# Mutations in a minibinder for a Streptomyces winged helix-turn-helix regulator

The starting design was a helical minibinder of 83 residues, and it had no reliably defined position on its target, a winged helix-turn-helix transcriptional regulator from Streptomyces. All structures and binding effects described here were computed, and none was measured.

Target sequence: MGDKWTVLVLGRLADQLPHRFAWIRDRVEGISEKMLTQTLRHLEEDGLISRQVYPEVPPRVEYRLTPLGETLRGPLAALRDWSTSHAAEVMAARERYAGATPRRSAP

Starting design: MDHLARLLRYFLKESQTIYILEVLRKSVVAIIPYYRKSSINSILNGPDDSDDERQKKINDLIYYTKQFFSIIKAIDKKIKALQ

Backbone model:
Amino acid sequence: MGDKWTVLVLGRLADQLPHRFAWIRDRVEGISEKMLTQTLRHLEEDGLISRQVYPEVPPRVEYRLTPLGETLRGPLAALRDWSTSHAAEVMAARERYAGATPRRSAP
Amino acid sequence: MDHLARLLRYFLKESQTIYILEVLRKSVVAIIPYYRKSSINSILNGPDDSDDERQKKINDLIYYTKQFFSIIKAIDKKIKALQ
């Protein structure tokens, strides 16, 4: 299912701007092209994003949130903010373990 | 709708504060009228569906509406547990 990838891809589209495939791929760390294609297809099938093709040469294809997809922006932002705070706590604990090494660590 | 319902339950699982749960609740409440309107329009104005295809659309409308209300109930239960 790739729920992690779905959350991350939706998060990148939450700026309410249309974006190209490569832009999304480059900003979702670790996602393969296969996984991004599948994730975008699932999101489009559920009506959470739309795919727009502009008849340029070569054609320009862009993805953006639909009004239904916009309903998820709040939860996405809130979960991301909470995760950032939680990650900072984990990094602080890891610095305590690393304190026996002569390396500089900063969260 | 099946992916959306699963995604909403994933958000519920990951929501650890009342604030996040209230934000999620607002989103699920917004989904219901949008889904019902879109689904009813498809049932009434869709292409030449067979009787079985139309009945499946009706069954899905009932099923997913119940799923979204069930998710709201689960959110409210989790909020109450955190208070």

Each trial introduced one or two mutations into the parent, meaning the best design up to that point, and the variant was compared with that parent. All mutations were in the binder.

## Trial 1: Val23Ile

Val23Ile added a carbon to a branched hydrophobic side chain in helix 2, whose contacts could not be assigned in the starting design. With this mutation, the binder was predicted to hold the target about as tightly as the parent did. Its placement remained uncertain, and valine was kept.

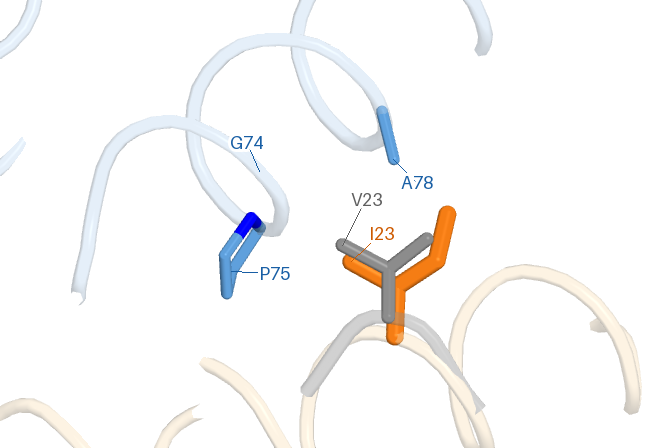
Val23Ile is shown with the old side chain in gray, the new one in orange, and target Gly74, Pro75 and Ala78 in blue. Dashes in these pictures mark polar contacts in a single prediction; the text counts only contacts that most of the models share.

## Trial 2: Arg6Trp and Gln16Leu

Arg6Trp in helix 1 and Gln16Leu in the following loop replaced polar residues, neither with an established target partner, with hydrophobic ones. In terms of predicted binding, the pair made the binder inferior to the parent. The added hydrophobic surface produced no settled binding mode, and the loss could not be assigned to either mutation. Both were dropped.

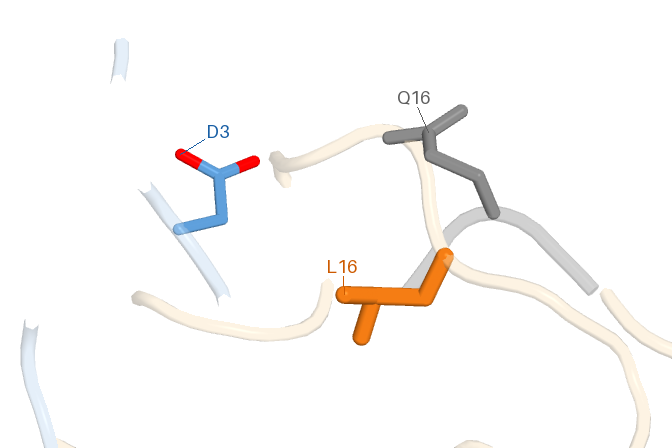
Gln16Leu is shown with target Asp3, with the parent overlaid on the variant's pose.

## Trial 3: Leu8Phe

Leu8Phe put an aromatic ring in helix 1 in place of a leucine whose contacts were undefined. The variant was expected to show weaker binding than the parent. It could not be placed reliably on the target either, so no contact explained the decline. Leucine stayed.

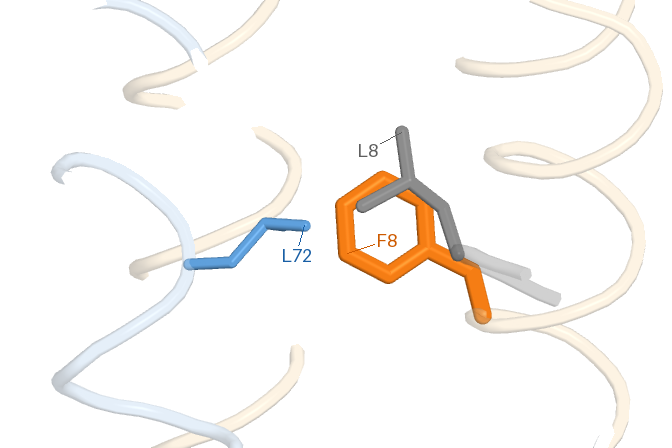
Leu8Phe is shown with target Leu72.

## Trial 4: Ser27Ala

Ser27Ala removed a hydroxyl group from helix 2, at another position without assignable contacts. Benchmarked against the parent, the variant ranked lower for predicted binding. The complex remained poorly defined. Alanine generally suits helices better than serine does, so the result suggested some useful role for the hydroxyl, and serine was retained.

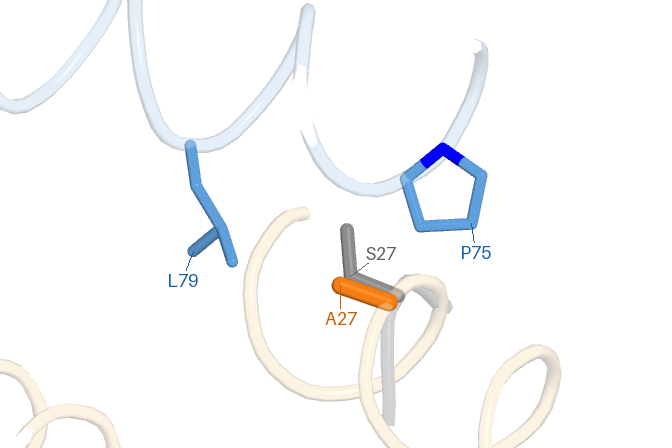
Ser27Ala is shown with target Pro75 and Leu79, with the parent overlaid on the variant's pose.

## Trial 5: Tyr34Met

Tyr34Met exchanged a bulky aromatic residue in helix 2, with no dependable contacts, for a slimmer and more flexible one. Judged against the parent, it conferred greatly improved binding in the prediction.

The binder now took up a defined position, with its Met34 resting against Pro67, Leu68 and Thr71 on a target helix. Methionine probably adapted to this largely nonpolar patch in a way that the rigid tyrosine ring could not. The variant became the parent.

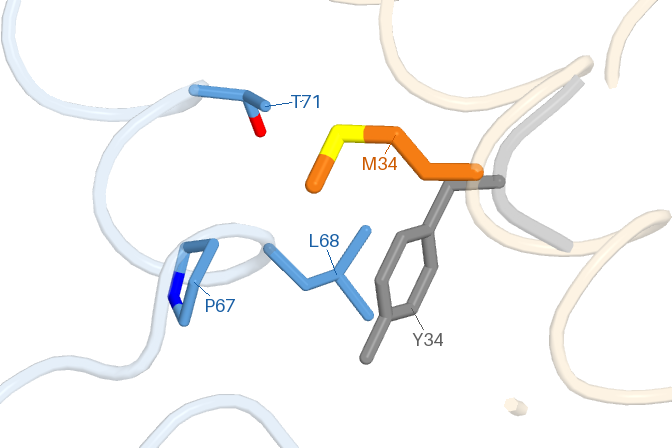
Tyr34Met is shown with target Pro67, Leu68 and Thr71.

## Trial 6: Ile20Val

Ile20Val shortened a helix 2 side chain that lay against target Ala78, Leu79 and Trp82. With this mutation, the binder was predicted to hold the target more loosely. Valine reached the same target residues, so no lost partner accounted for the result. It may have fitted less snugly among this parent's side chains, and it was not adopted.

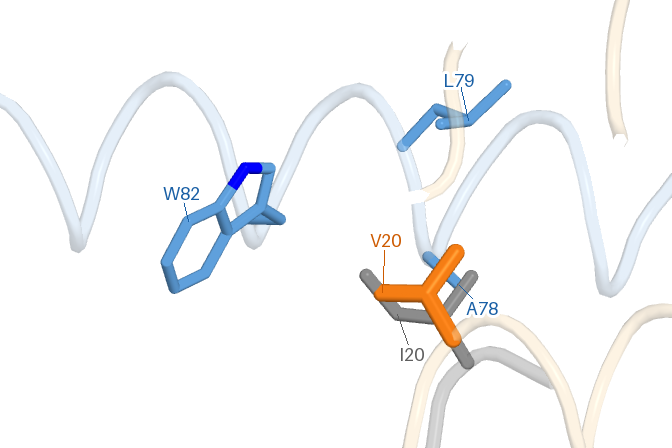
Ile20Val is shown with target Ala78, Leu79 and Trp82.

## Trial 7: Ser27Tyr

Ser27Tyr replaced a serine that, in this parent, formed a hydrogen bond to the backbone of target Thr71 and touched target Pro75. In terms of modelled binding, the mutation made the binder far inferior to the parent.

The variant lost its defined placement and was discarded. A serine that reaches the opposing backbone implies closely spaced helices, which probably left no room for a tyrosine ring. The tyrosine hydroxyl would also have extended too far to make the same bond.

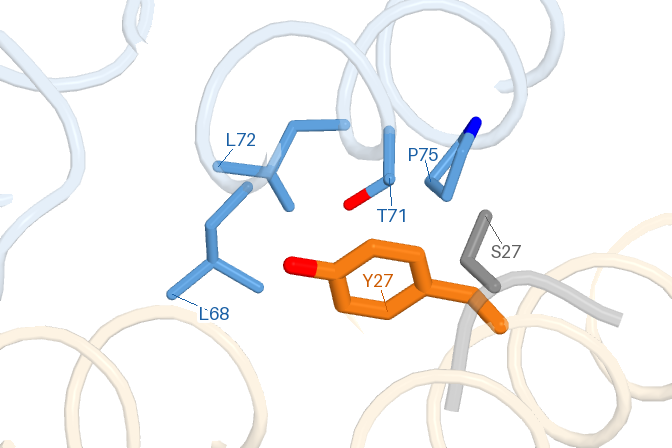
Ser27Tyr is shown with target Leu68, Thr71, Leu72 and Pro75.

## Trial 8: Val23Thr

Val23Thr swapped a methyl group for a hydroxyl on a side chain that sat against target Gly74 and Pro75. The variant was expected to show weaker binding than the parent. Threonine kept both contacts and has nearly the shape of valine, which pointed to polarity as the likely cause: glycine and proline offer no side-chain partner for a hydroxyl. Valine was retained.

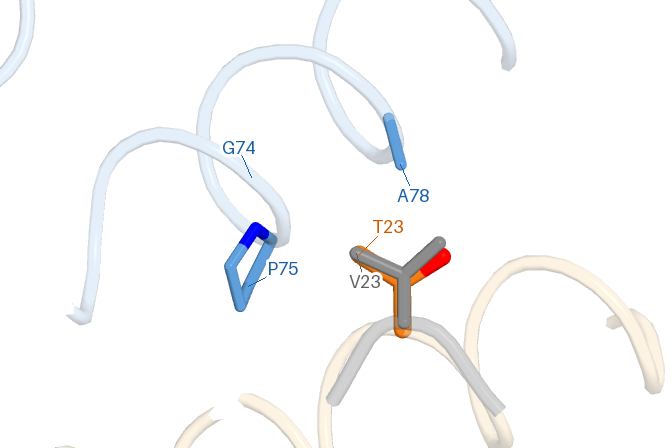
Val23Thr is shown with target Gly74, Pro75 and Ala78.

## Trial 9: Leu8Ile and Val23Asp

Leu8Ile altered a residue that only grazed target Leu72, while Val23Asp replaced the valine facing target Gly74 and Pro75. Benchmarked against the parent, the double variant ranked far lower for computed binding.

No reliable arrangement of the complex remained, and neither mutation was kept. The cost of burying a charge against a nonpolar surface would be consistent with the threonine result, although a contribution from Leu8Ile could not be excluded.

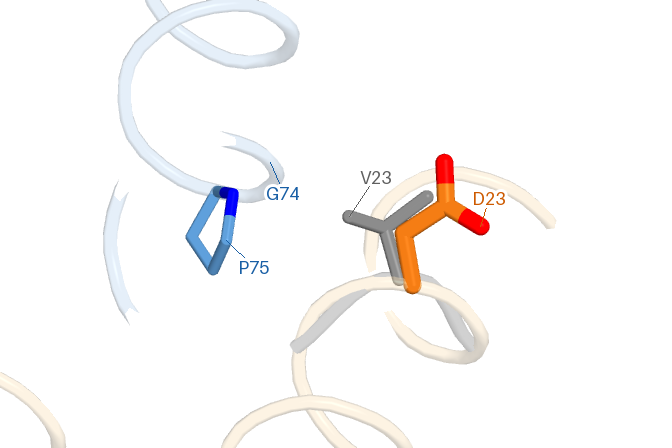
Val23Asp is shown with target Gly74 and Pro75, with the variant overlaid on the parent's pose.

## Trial 10: Leu4Gln

Leu4Gln changed a helix 1 leucine that nestled against target Leu48 and Leu72 and made a backbone hydrogen bond to target Asp46. Judged against the parent, it conferred sharply diminished predicted binding. The binder no longer settled in a clear position, plausibly because a polar amide was a poor substitute within a cluster of leucines. The parent was unchanged.

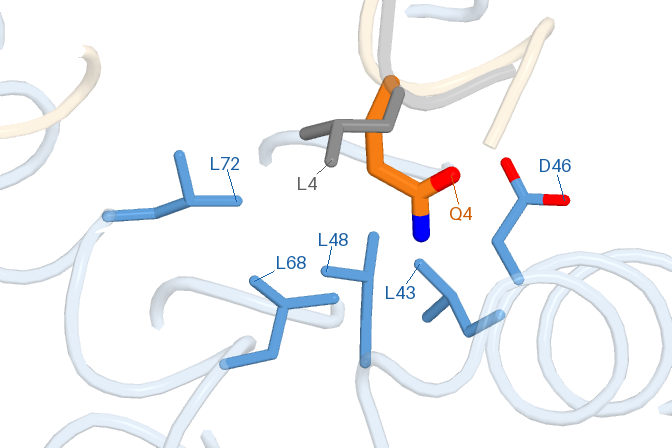
Leu4Gln is shown with target Leu43, Asp46, Leu48, Leu68 and Leu72, with the variant overlaid on the parent's pose.

## Trial 11: Leu4Met

Leu4Met replaced the same leucine, beside target Leu48 and Leu72, with an unbranched hydrophobic residue. With this mutation, the binder was predicted to hold the target far more loosely. Its placement again became uncertain, so hydrophobicity alone appeared insufficient. Glutamine and methionine both lack leucine's forked nonpolar tip, suggesting that this site depended on shape. Leucine was kept.

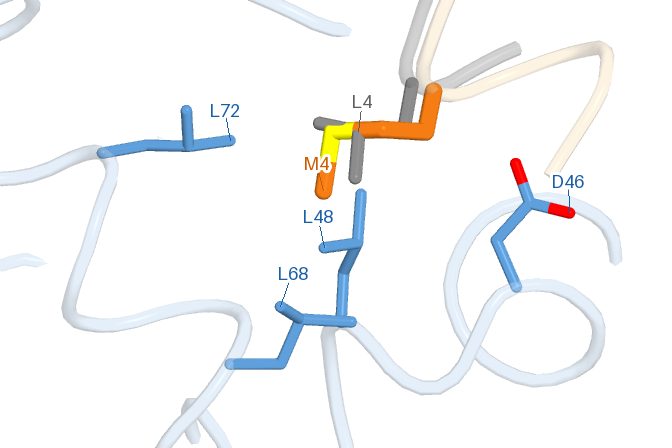
Leu4Met is shown with target Asp46, Leu48, Leu68 and Leu72.

## Trial 12: Phe11Trp

Phe11Trp enlarged a ring in helix 1 that contacted target Val7, Leu72, Pro75, Leu76 and Leu79. In terms of predicted binding, it made the binder far inferior to the parent. The variant had no dependable orientation on the target and was set aside. The hydrophobic pocket around the phenylalanine was probably too confined for the larger indole.

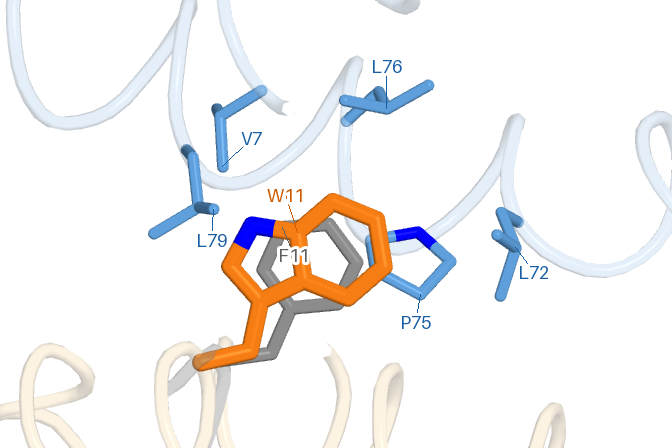
Phe11Trp is shown with target Val7, Leu72, Pro75, Leu76 and Leu79.

## Trial 13: Asp2Lys

Asp2Lys reversed a charge at the start of helix 1, where the aspartate made marginal contact with target Asp46. The variant was expected to show much stronger binding than the parent.

Binder Lys2 made a backbone hydrogen bond to target Asp46. Elsewhere, binder Arg6 gained a salt bridge with target Asp3, while binder Thr17 lost its contact with target Trp82. The lysine itself formed no salt bridge, so the benefit may have come from relieving repulsion between two aspartates and letting the helix end settle. The mutation was carried forward with Tyr34Met.

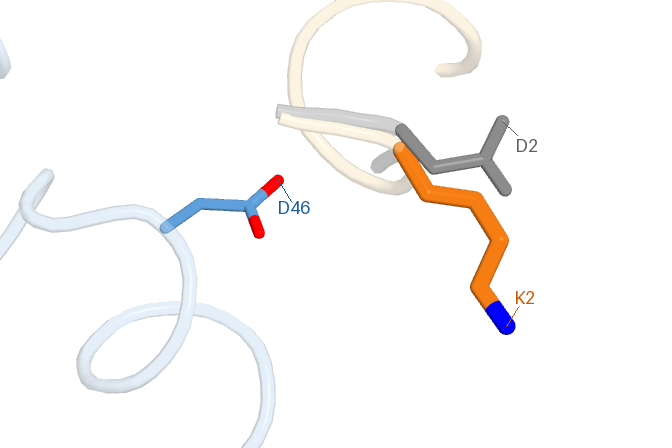
Asp2Lys is shown with target Asp46.

## Trial 14: Ile31Met

Ile31Met lengthened a helix 2 side chain that leaned on target Leu68 and Thr71. Benchmarked against the parent, the variant ranked lower for predicted binding.

Methionine preserved those contacts and also reached target Leu72. In addition, binder Phe11 picked up target Leu72, and binder Val23 picked up target Ala78. These gains did not explain the decline, which may have reflected the cost of ordering a more flexible side chain. Isoleucine stayed.

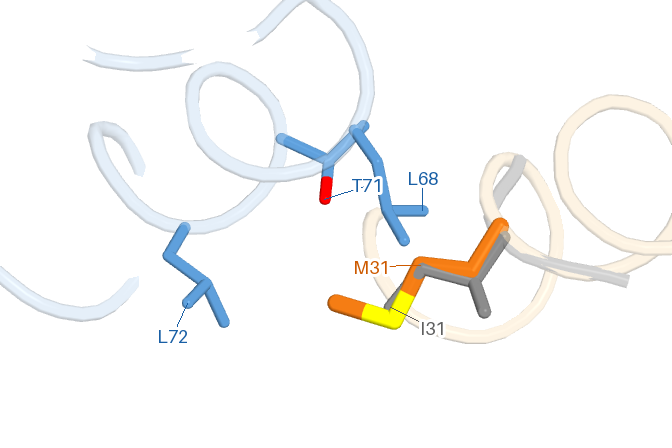
Ile31Met is shown with target Leu68, Thr71 and Leu72.

## Trial 15: Phe11Leu and Ile20Ala

Phe11Leu and Ile20Ala made two hydrophobic residues smaller. The phenylalanine had lain against target Val7, Pro75, Leu76 and Leu79, and the isoleucine against target Ala78, Leu79 and Trp82. Judged against the parent, the pair conferred improved binding in the prediction.

Binder Leu11 only brushed the phenylalanine's former partners, and binder Ala20 kept just a faint contact with target Ala78. Meanwhile, binder Arg6 gained packing against target Asp3, and binder Glu14 against target Leu79. Less bulk may have let helix 1 sit more favorably. Neither mutation was tested alone, and the earlier Ile20Val result argued against a simple preference for smaller residues at position 20. Both were carried forward.

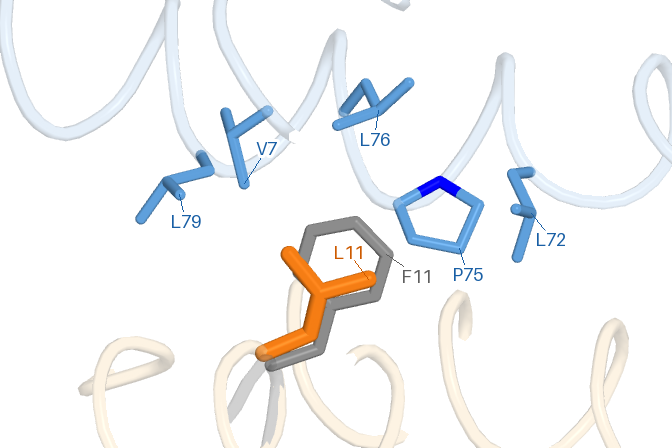
Phe11Leu is shown with target Val7, Leu72, Pro75, Leu76 and Leu79.

## Trial 16: Ser27Ala and Ile71Thr

Ser27Ala replaced the serine that bonded to the backbone of target Thr71 and touched target Pro75. It was combined with Ile71Thr in the binder's helix 3, where isoleucine had no persistent target contact. With these mutations, the binder was predicted to hold the target about as tightly as the parent did.

Alanine maintained the contact with target Pro75 without the hydrogen bond, and the new threonine found no steady partner. The bond therefore seemed dispensable here, although Ser27Ala alone had been unfavorable in the starting design. Either the changed background or compensation by Ile71Thr could have explained the difference. The parent was retained.

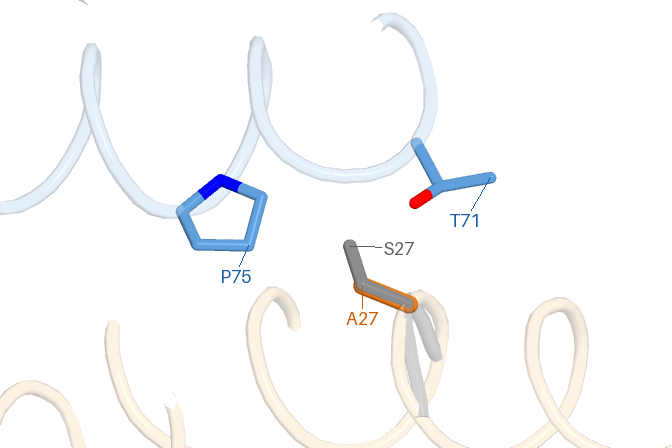
Ser27Ala is shown with target Thr71 and Pro75.

## The resulting design

The best design overall came from trial 15 and carried Asp2Lys, Phe11Leu, Ile20Ala and Tyr34Met. It ranked far above the starting design for predicted binding, and its interface was modelled with confidence.

Final design: MKHLARLLRYLLKESQTIYALEVLRKSVVAIIPMYRKSSINSILNGPDDSDDERQKKINDLIYYTKQFFSIIKAIDKKIKALQ

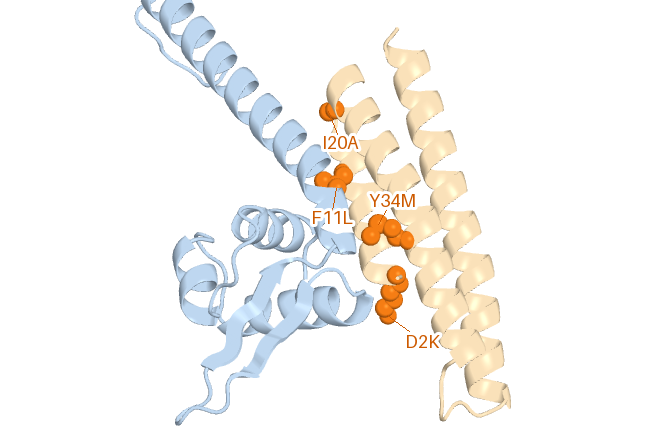
The final complex is shown with the target in pale blue, the binder in pale orange, and the side chains that differ from the start as orange spheres.

## What this target wants from a binder

The predictions favored two binder helices laid over a mostly hydrophobic surface, with polar contacts at two target aspartates. Binder residues 1 to 4 made backbone hydrogen bonds to target Asp46, with lysine much preferred to aspartate at position 2, and binder Arg6 paired with target Asp3. Position 4 favored leucine against target Leu48 and Leu72. Binder Leu7, Tyr10, Glu14 and Gln16 extended the interface across target Thr6, Val7, Leu79 and Trp82, respectively.

Along helix 2, the predictions favored a compact nonpolar residue at position 23 over target Gly74 and Pro75, and a small residue such as serine at position 27. Isoleucine at 31 and flexible methionine at 34 suited the patch around target Leu68 and Thr71, while binder Tyr19 and Leu24 added packing on target Ala78 and Pro75. Leucine at 11 and alanine at 20 were favored as a pair, despite their light contacts.

The predictions argued against tryptophan at binder position 11, tyrosine at 27 or 34, polar residues at 23, glutamine at 4, and methionine at 4 or 31. Overall, they favored side chains that matched the local shape and polarity over those that simply touched more of the target.